# Fitting a minibinder to a Thermococcus HEPN domain protein

How can a small binder cover a surface where acidic side chains sit right beside greasy ones? Burying nonpolar groups is generally favourable, but taking water away from a carboxylate is costly unless a polar partner replaces it. That is the problem posed by this site on a HEPN domain-containing protein from Thermococcus.

Target sequence: MSYKEWLKKAEKDLILSRLSLSEGIYDYAAFHAQQCAEKALKAFLVWSSKPIKKTHDIGELIILCSQIDGEFMELFELDVDLLTAYAVEARYPTLHEPDREEAERAIELAEIALSFVKSKITSP

Starting binder, 64 residues long: MTREEQIQALREQIALLRLRLGQSQQYRADLPPGETEADGDMRKIIDYLQRLIAVDEAALAALQ

Predicted starting complex, target first:
């Protein structure tokens, strides 16, 4: 799968996260926000001719990207790795379900990750 | 919102986050042996909640 296909799928997840938010389905919004960031970071690895790892851990993906371009560590400063917890909590609804504010934050983090990756690919 | 109202809201939010943290810790402690995926998932949730509490504690300290 090309990096362009990864980015296209990431963009579709962002659309789905926003639609889920508007319908009040906050766990799906948070899940798709995590999927957007995951696919965006994988797109950067593919663009960089690196193998992709079968992982859903956003923090791990940020570390892998930072080995190529250290500026990716900025995503930790922006709390982008917290997306992993949002998606994980959705699998355990008896513990906690995200509210609207959490879903909105998850989408914001996904937008940060996607925009960051796009800027790196277009400005090598 | 007044400063005192902001302080009380942060205290209430921290209390709720600590309750969620304890629930996740208990869920992890109760996992059967060999549940490595669920154990890893709980560790990520616990770390997330600890970070949120730290942010709120810092905000609370700044108001006091």
């Amino acid at each position: 799968m090309s990096y362009k296909e990864w980015l296209k799928k990431a963009e579709k997840d962002l659309i789905l996260s926003r639609l889920s938010l508007s319908e009040g389905i906050y766990d799906y919004a948070a899940f798709h926000a995590q999927q957007c960031a995951e696919k965006a970071l994988k797109a950067f690895l593919v663009w960089s001719s690196k193998p992709i790892k079968k992982t859903h851990d956003i923090g791990e993906l940020i570390i892998l990207c930072s080995q190529i371009d250290g500026e990716f560590m900025e995503l930790f400063e922006l709390d982008v790795d917290l997306l992993t917890a949002y998606a994980v909590e959705a699998r355990y609804p008896t513990l906690h379900e995200p509210d609207r504010e959490e879903a909105e934050r998850a989408i914001e983090l996904a937008e940060i990750a996607l925009s960051f990756v796009k800027s790196k690919i277009t400005s090598p | 919102m007044t400063r005192e109202e902001q302080i009380q809201a942060l205290r209430e939010q921290i209390a709720l986050l600590r309750l969620r943290l304890g629930q996740s810790q208990q869920y992890r402690a109760d996992l059967p042996p060999g549940e490595t995926e669920a154990d890893g998932d709980m560790r990520k949730i616990i770390d997330y909640l600890q970070r949120l509490i730290a942010v709120d504690e810092a905000a609370l300290a700044a108001l006091q």

Every structure and binding effect described here is a computational prediction, not a measurement. Each trial edits the best design so far, called the reference, and is compared with it.

## Trial 1

Should changing serine 24 to glutamate, aspartate 41 to leucine and arginine 51 to leucine be considered a downgrade?

Yes, a predicted downgrade, so the starting design remains the reference. On the binder's second helix, Asp41 pairs with target Arg91 and hydrogen-bonds to Tyr92, while binder Arg51 pairs with target Asp81. Leucines cannot supply these polar links, which may explain the loss. Binder Ser24 only grazes target Leu95. The variant cannot be placed reliably, leaving its contacts unknown.

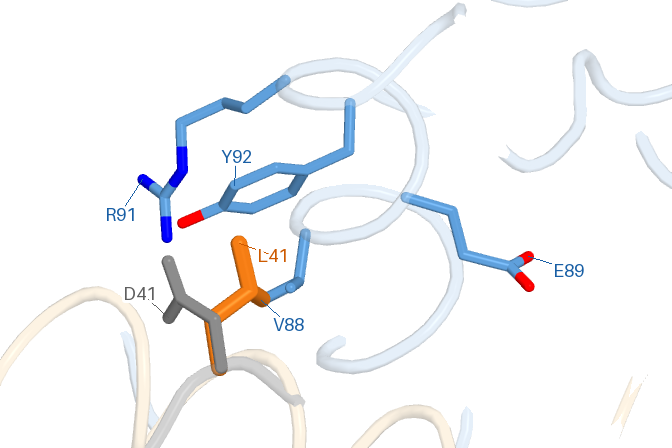
Aspartate 41 to leucine, laid onto the earlier pose, with the old side chain gray, the new one orange and target Val88, Glu89, Arg91 and Tyr92 blue. Dashes in these pictures mark polar contacts in a single prediction; the text follows the consensus of the predictions, so the two can differ.

## Trial 2

Is binding up, down or flat after changing arginine 20 to glutamine, tyrosine 27 to glutamate and glutamate 37 to tyrosine?

Down, by prediction, and the edits are dropped. On the first helix, binder Arg20 forms salt bridges with target Glu89 and Glu102, and binder Tyr27 rests against target Tyr92 and Leu95. Binder Glu37 has no steady partner. Losing the positive charge or the ring plausibly hurts, but no dependable pose emerges to show how.

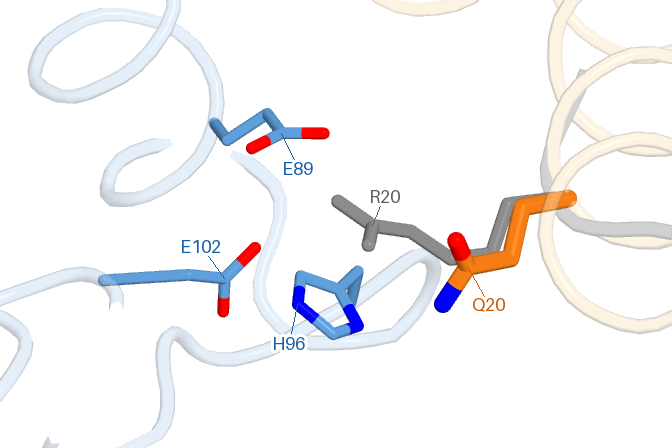
Arginine 20 to glutamine, laid onto the earlier pose beside target Glu89, His96 and Glu102.

## Trial 3

Is changing glutamate 37 to lysine and tyrosine 48 to glutamate favourable or unfavourable?

Unfavourable for predicted binding, so the reference stands. Binder Tyr48, on the second helix, lies across target Leu82, Ala85, Tyr86 and Glu89. Glutamate would bring negative charge to a largely nonpolar patch with an acidic edge. That is a likely cause, though the edit at 37 accompanies it and the variant's placement is uncertain.

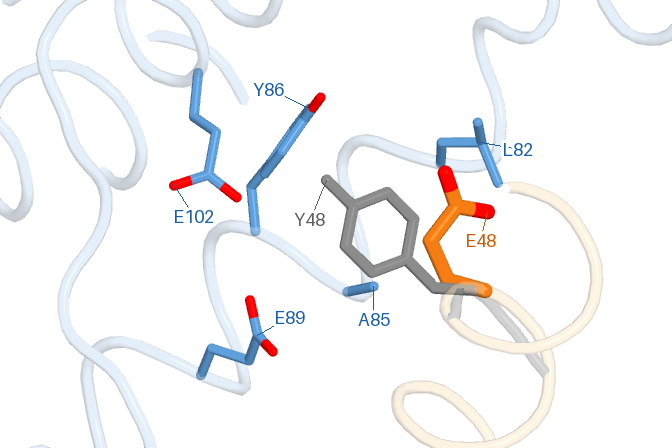
Tyrosine 48 to glutamate, laid onto the earlier pose near target Leu82, Ala85, Tyr86 and Glu89.

## Trial 4

How does changing tyrosine 27 to threonine and tyrosine 48 to phenylalanine look?

Poor; predicted binding deteriorates, and the variant is set aside. Threonine is probably too short to replace the ring against target Tyr92 and Leu95, and phenylalanine lacks the hydroxyl that bonds to target Tyr86. There is no trustworthy pose, and this trial cannot separate the effects.

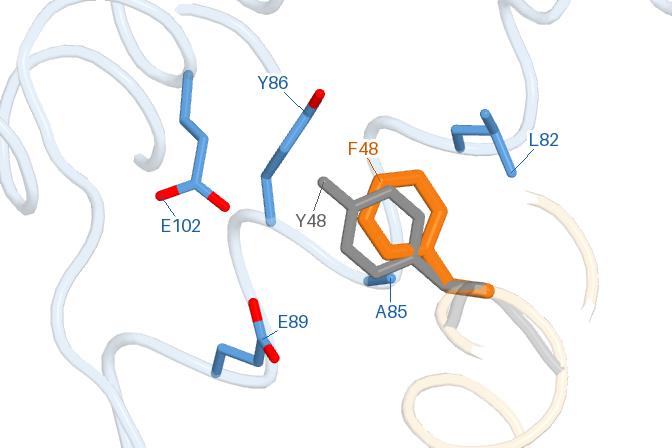
Tyrosine 48 to phenylalanine, laid onto the earlier pose near target Leu82, Ala85, Tyr86 and Glu89.

## Trial 5

Does changing lysine 44 to phenylalanine, tyrosine 48 to phenylalanine and alanine 59 to arginine represent an improvement?

Yes, a predicted improvement, and all three second-helix edits are carried forward. Binder Phe44 gives up lysine's salt bridge to target Asp57 but still lies against Asp57 and Thr84. Binder Phe48 keeps tyrosine's packing without its hydrogen bond, and position 59 still has no steady partner. A broader nonpolar face at 44 may help, though no edit is isolated. Phe48 is evidently tolerable here, which casts suspicion on Thr27 in trial 4.

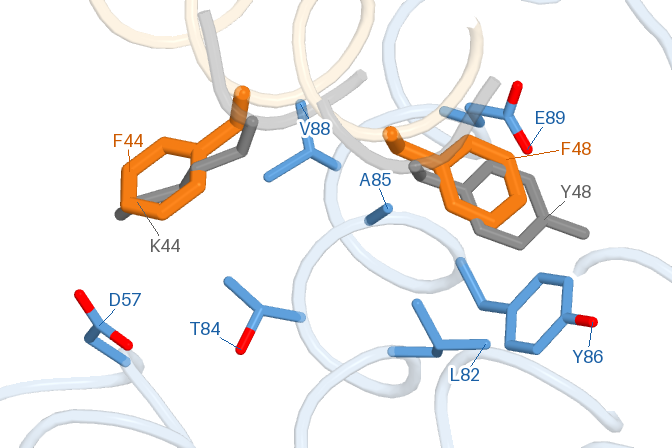
Lysine 44 and tyrosine 48 to phenylalanine, with target Asp57, Leu82, Thr84, Ala85 and Tyr86.

## Trial 6

Is the isoleucine 14 to leucine variant a poorer binder than the reference?

No, it is predicted to be equivalent, and the reference stays. This first-helix position makes no lasting target contact with either of these similar side chains.

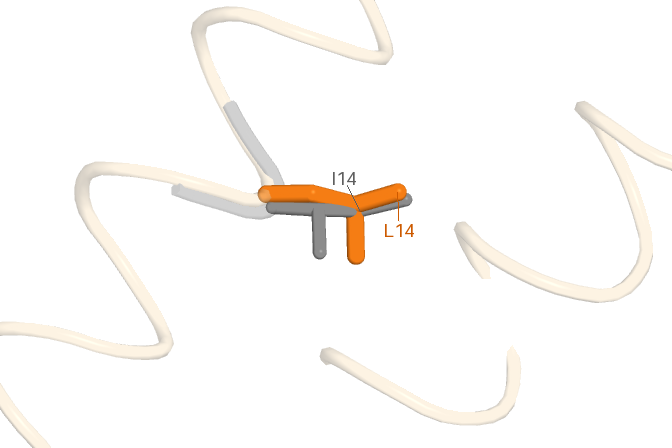
Isoleucine 14 to leucine, with no target residue near enough to draw.

## Trial 7

Should alanine 38 to isoleucine count as a downgrade?

No, essentially a lateral move in the prediction, and it is not kept. On the second helix, alanine only brushes target Tyr92, whereas isoleucine settles against it. The added contact brings no evident benefit.

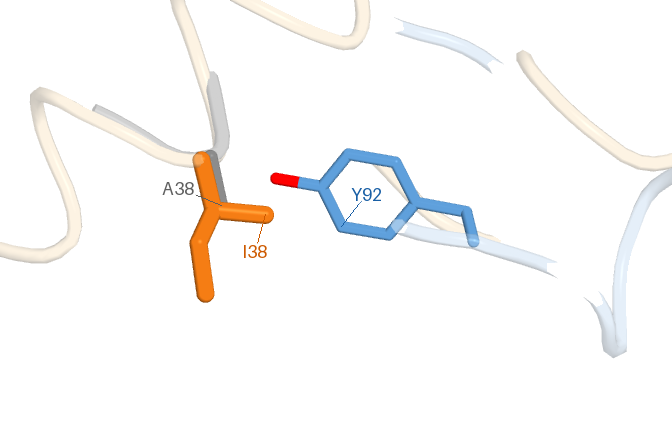
Alanine 38 to isoleucine, beside target Tyr92.

## Trial 8

Up, down or flat: where does binding go with isoleucine 45 to tyrosine?

Down in the model, so Ile45 stays. This second-helix residue sits against target Val88 and Glu89. Tyrosine also reaches target Ala85 and Leu95 and hydrogen-bonds to Glu89. However, binder Asp41 loses its packing against target Val88, and binder Arg51 loses a salt bridge to target Asp79. Despite some new packing elsewhere, the larger ring may disturb the fit of its neighbours.

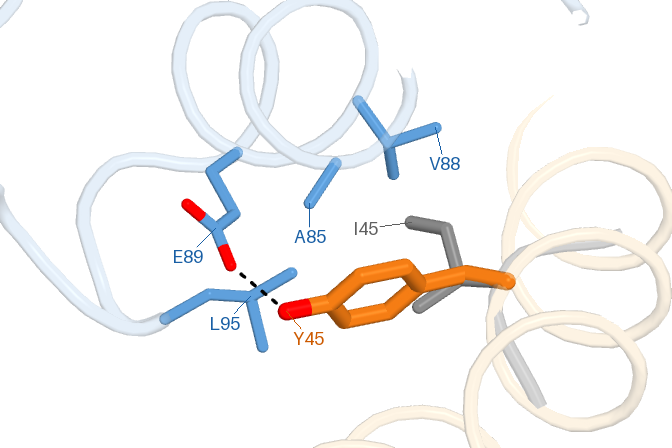
Isoleucine 45 to tyrosine near target Ala85, Val88, Glu89 and Leu95, with the old binder laid onto the new pose.

## Trial 9

Is leucine 52 to histidine favourable or unfavourable?

Strongly favourable for predicted binding, and the variant becomes the reference. Leucine has no steady contact from this second-helix position, whereas histidine hydrogen-bonds to target Asp79 and Asp81 and leans on Leu82. A hydrogen-bond donor appears to suit these acids much better than a hydrocarbon does.

The pose also shifts. Binder Gln13 now reaches target Asp79 and Leu82, and binder Leu16 meets target Glu102, while binder Arg51 loses its salt bridges to target Asp79 and Asp81. The edit earns the credit, though it may act partly through this rearrangement.

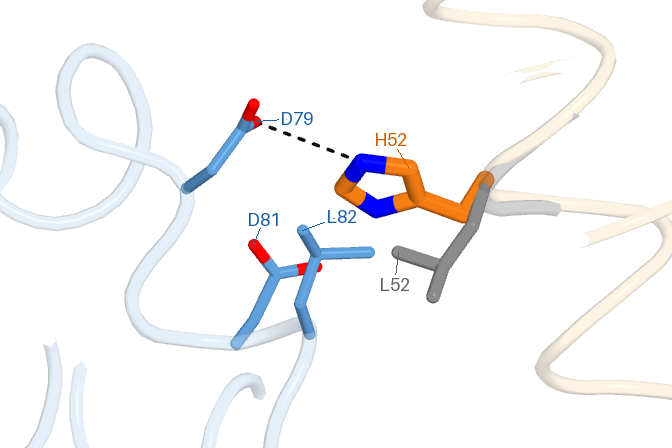
Leucine 52 to histidine near target Asp79, Asp81 and Leu82, with the old binder laid onto the new pose.

## Trial 10

How does changing leucine 17 to phenylalanine and histidine 52 to leucine look?

Very poor; predicted binding deteriorates sharply, and neither edit is kept. Position 52 loses its bonds to target Asp79 and Asp81, and position 17, on the first helix, leaves target Leu82. The pose shifts, undoing the contacts gained by binder Gln13 and Leu16. Given trial 9, the reversal at 52 probably explains much of the loss.

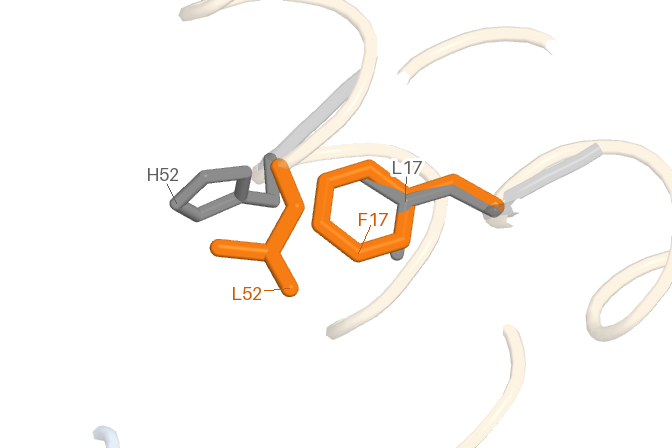
Histidine 52 to leucine and leucine 17 to phenylalanine, with the old binder laid onto the new pose and no target residue near enough to draw.

## Trial 11

Is changing leucine 49 to phenylalanine and histidine 52 to lysine an improvement?

Yes, computed binding improves, and both edits enter the reference. Binder Lys52 forms salt bridges with target Asp79 and Asp81 while still touching Leu82. Nearby, binder Phe49 reaches target Ala85, where leucine had no steady contact. Binder Glu37 gains a salt bridge to target Arg91, though binder Arg20 loses its bridge to target Glu102. A full positive charge plausibly suits the acids better than histidine, but either edit could be responsible.

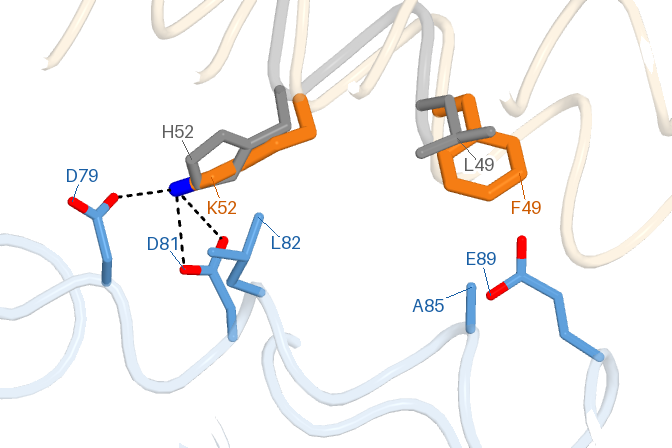
Histidine 52 to lysine and leucine 49 to phenylalanine, with target Asp79, Asp81, Leu82 and Ala85.

## Trial 12

Does changing leucine 17 to phenylalanine, phenylalanine 44 to histidine and phenylalanine 49 to lysine make a poorer binder?

Yes, a far poorer one by prediction, so the reference holds. Binder Phe44 by now covers target His56, Asp57, Thr84 and Val88, whereas histidine merely skims Asp57. Binder Lys49 trades packing against target Ala85 for a salt bridge to Glu89, which binder Arg20 loses. Position 17 still touches target Leu82. Lost packing and competition for Glu89 are both plausible causes.

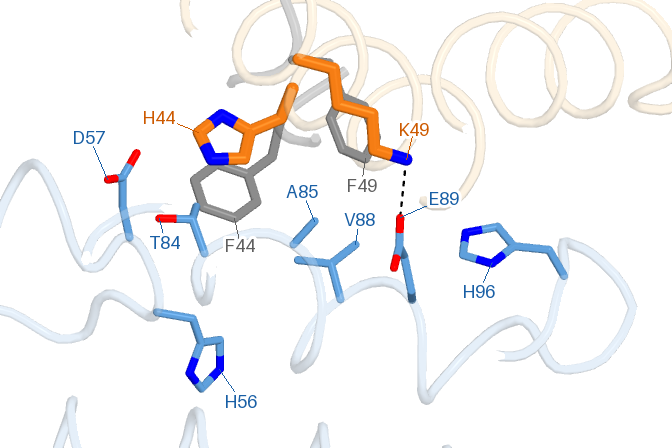
Phenylalanine 44 to histidine and phenylalanine 49 to lysine, with target His56, Asp57, Thr84, Ala85, Val88 and Glu89.

## Trial 13

Is binding up, down or flat after changing glutamine 13 to histidine and tyrosine 27 to phenylalanine?

Far down, as computed, and both edits are discarded. Binder His13 stays against target Leu82 but lacks glutamine's hydrogen bond to Asp79, and binder Leu17 slips off Leu82. Binder Phe27 preserves the packing against target Tyr92 and Leu95. The contacts point toward position 13, though a role for the tyrosine hydroxyl cannot be excluded.

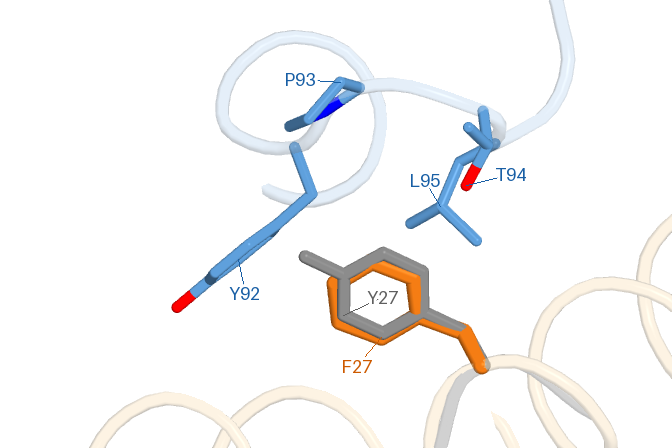
Tyrosine 27 to phenylalanine, with target Tyr92, Pro93, Thr94 and Leu95.

## Trial 14

Is changing aspartate 41 to alanine, phenylalanine 48 to aspartate and phenylalanine 49 to tyrosine favourable or unfavourable?

Strongly unfavourable in the model, leaving the reference unchanged. Binder Ala41 loses the polar links to target Arg91 and Tyr92. Binder Asp48 replaces a ring spanning target Asp81, Leu82, Thr84 and Ala85 with a negative charge near target Asp57. Either could outweigh the new hydrogen bond from binder Tyr49 to target Glu89.

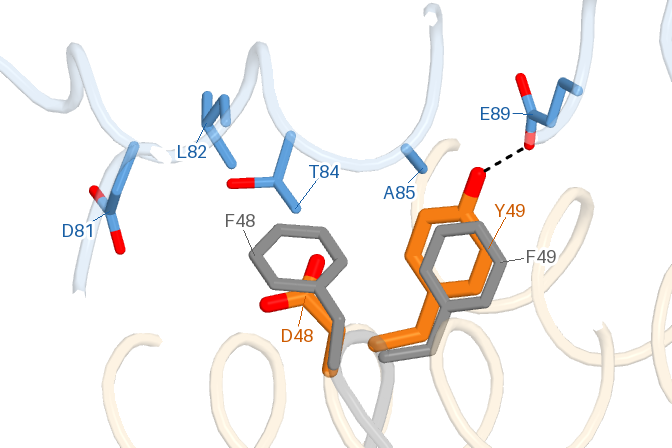
Phenylalanine 48 to aspartate and phenylalanine 49 to tyrosine, with target Asp81, Leu82, Thr84, Ala85 and Glu89.

## Trial 15

How does changing glutamine 23 to methionine, alanine 38 to serine and phenylalanine 49 to histidine look?

Unremarkable, with predicted binding about the same, so none is kept. On the first helix, binder Met23 keeps contact with target His96 and adds Leu95. Binder Ser38 hydrogen-bonds to target Tyr92, while binder His49 only grazes target Ala85 and Glu89. Small gains and losses may cancel, or each may matter little.

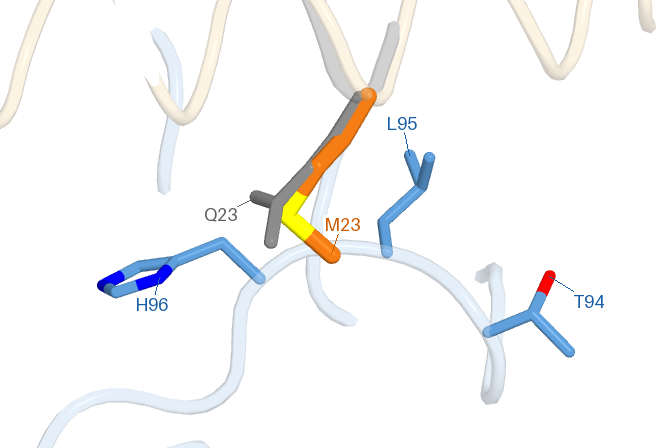
Glutamine 23 to methionine, with target Thr94, Leu95 and His96.

## Trial 16

Does arginine 59 to histidine represent an improvement?

No; predicted binding is neither better nor worse, and arginine stays. In this reference it pairs with target Asp79, while histidine finds no steady partner. That salt bridge, near the binder's end, seems dispensable, perhaps because binder Lys52 and Gln13 already engage the same acid.

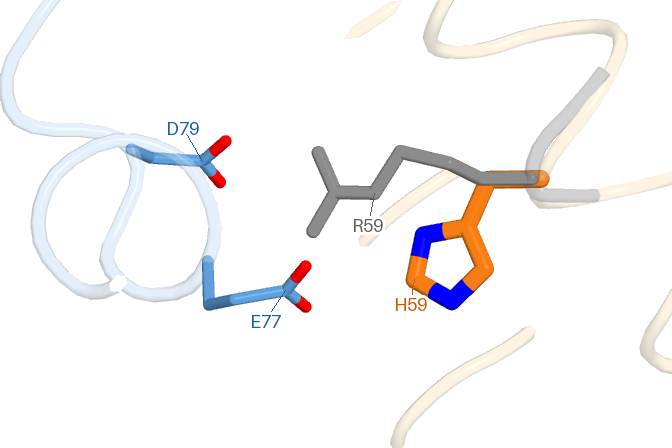
Arginine 59 to histidine, with target Glu77 and Asp79.

## Trial 17

Is the alanine 38 to threonine variant a poorer binder?

No, it is modelled as equivalent, and alanine remains. Both side chains rest against target Tyr92. Together with the isoleucine and serine variants, this suggests a tolerant position.

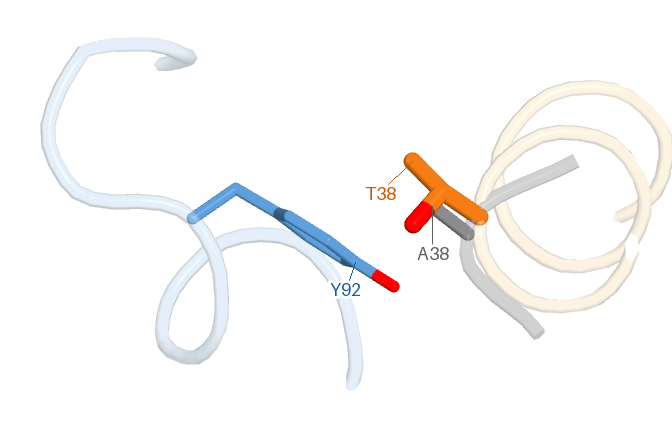
Alanine 38 to threonine, beside target Tyr92.

## Trial 18

Should changing leucine 16 to valine, methionine 42 to glutamate and arginine 51 to lysine be considered a downgrade?

Yes, a large predicted downgrade, and the reference stands. All three positions lose their target partners: Glu102 for binder Leu16, Tyr92 and Leu95 for binder Met42, and a salt bridge with Asp57 for binder Arg51. Glutamate at 42, on the second helix, seems ill suited to that nonpolar patch, but the shorter side chains at 16 and 51 may share the blame.

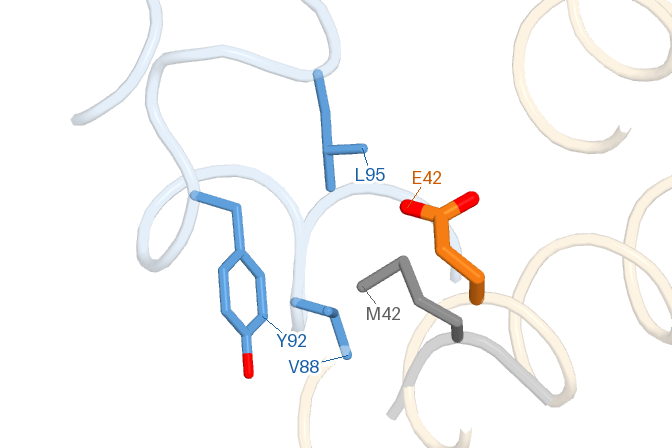
Methionine 42 to glutamate, with target Val88, Tyr92 and Leu95.

## What does this target want from a binder?

The best design overall comes from trial 11 and is predicted to bind far better than the start. It carries lysine 44, tyrosine 48 and leucine 49 to phenylalanine, leucine 52 to lysine, and alanine 59 to arginine.

Final sequence: MTREEQIQALREQIALLRLRLGQSQQYRADLPPGETEADGDMRFIIDFFQRKIAVDEARLAALQ

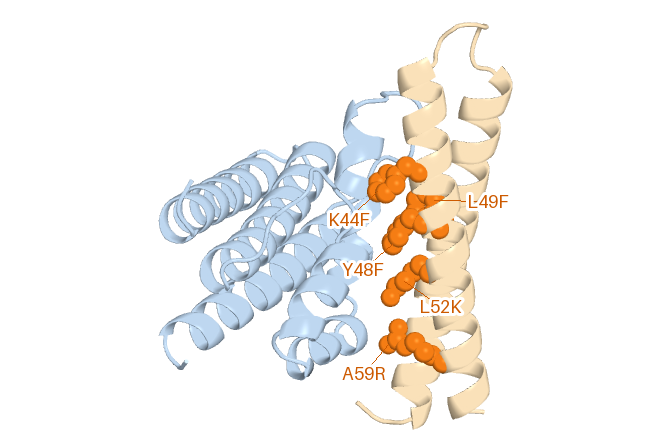
The whole final complex, with the target pale blue, the binder pale orange and side chains that differ from the start as orange spheres.

The predictions most clearly favour a hydrogen-bond donor or positive charge at binder position 52, facing target Asp79 and Asp81. They also favour nonpolar cover along the target helix from Leu82 to Val88, supplied by binder Phe44, Ile45 and Phe48. Around these, they favour keeping binder Tyr27 and Met42 against target Tyr92 and Leu95, along with matched polar partners: binder Gln13 for target Asp79, binder Arg20 for target Glu89, and binder Asp41 for target Arg91. Apart from positions 45 and 52, these preferences are inferred from combined edits.

Binder positions 14, 38 and 59 tolerate the substitutions tried, and 49 accepts histidine alongside other edits. The predictions disfavour leucine at 52, a bulky tyrosine at 45, and variants that put an acid at 27, 42 or 48, where the binder needs to pack against an already acidic target.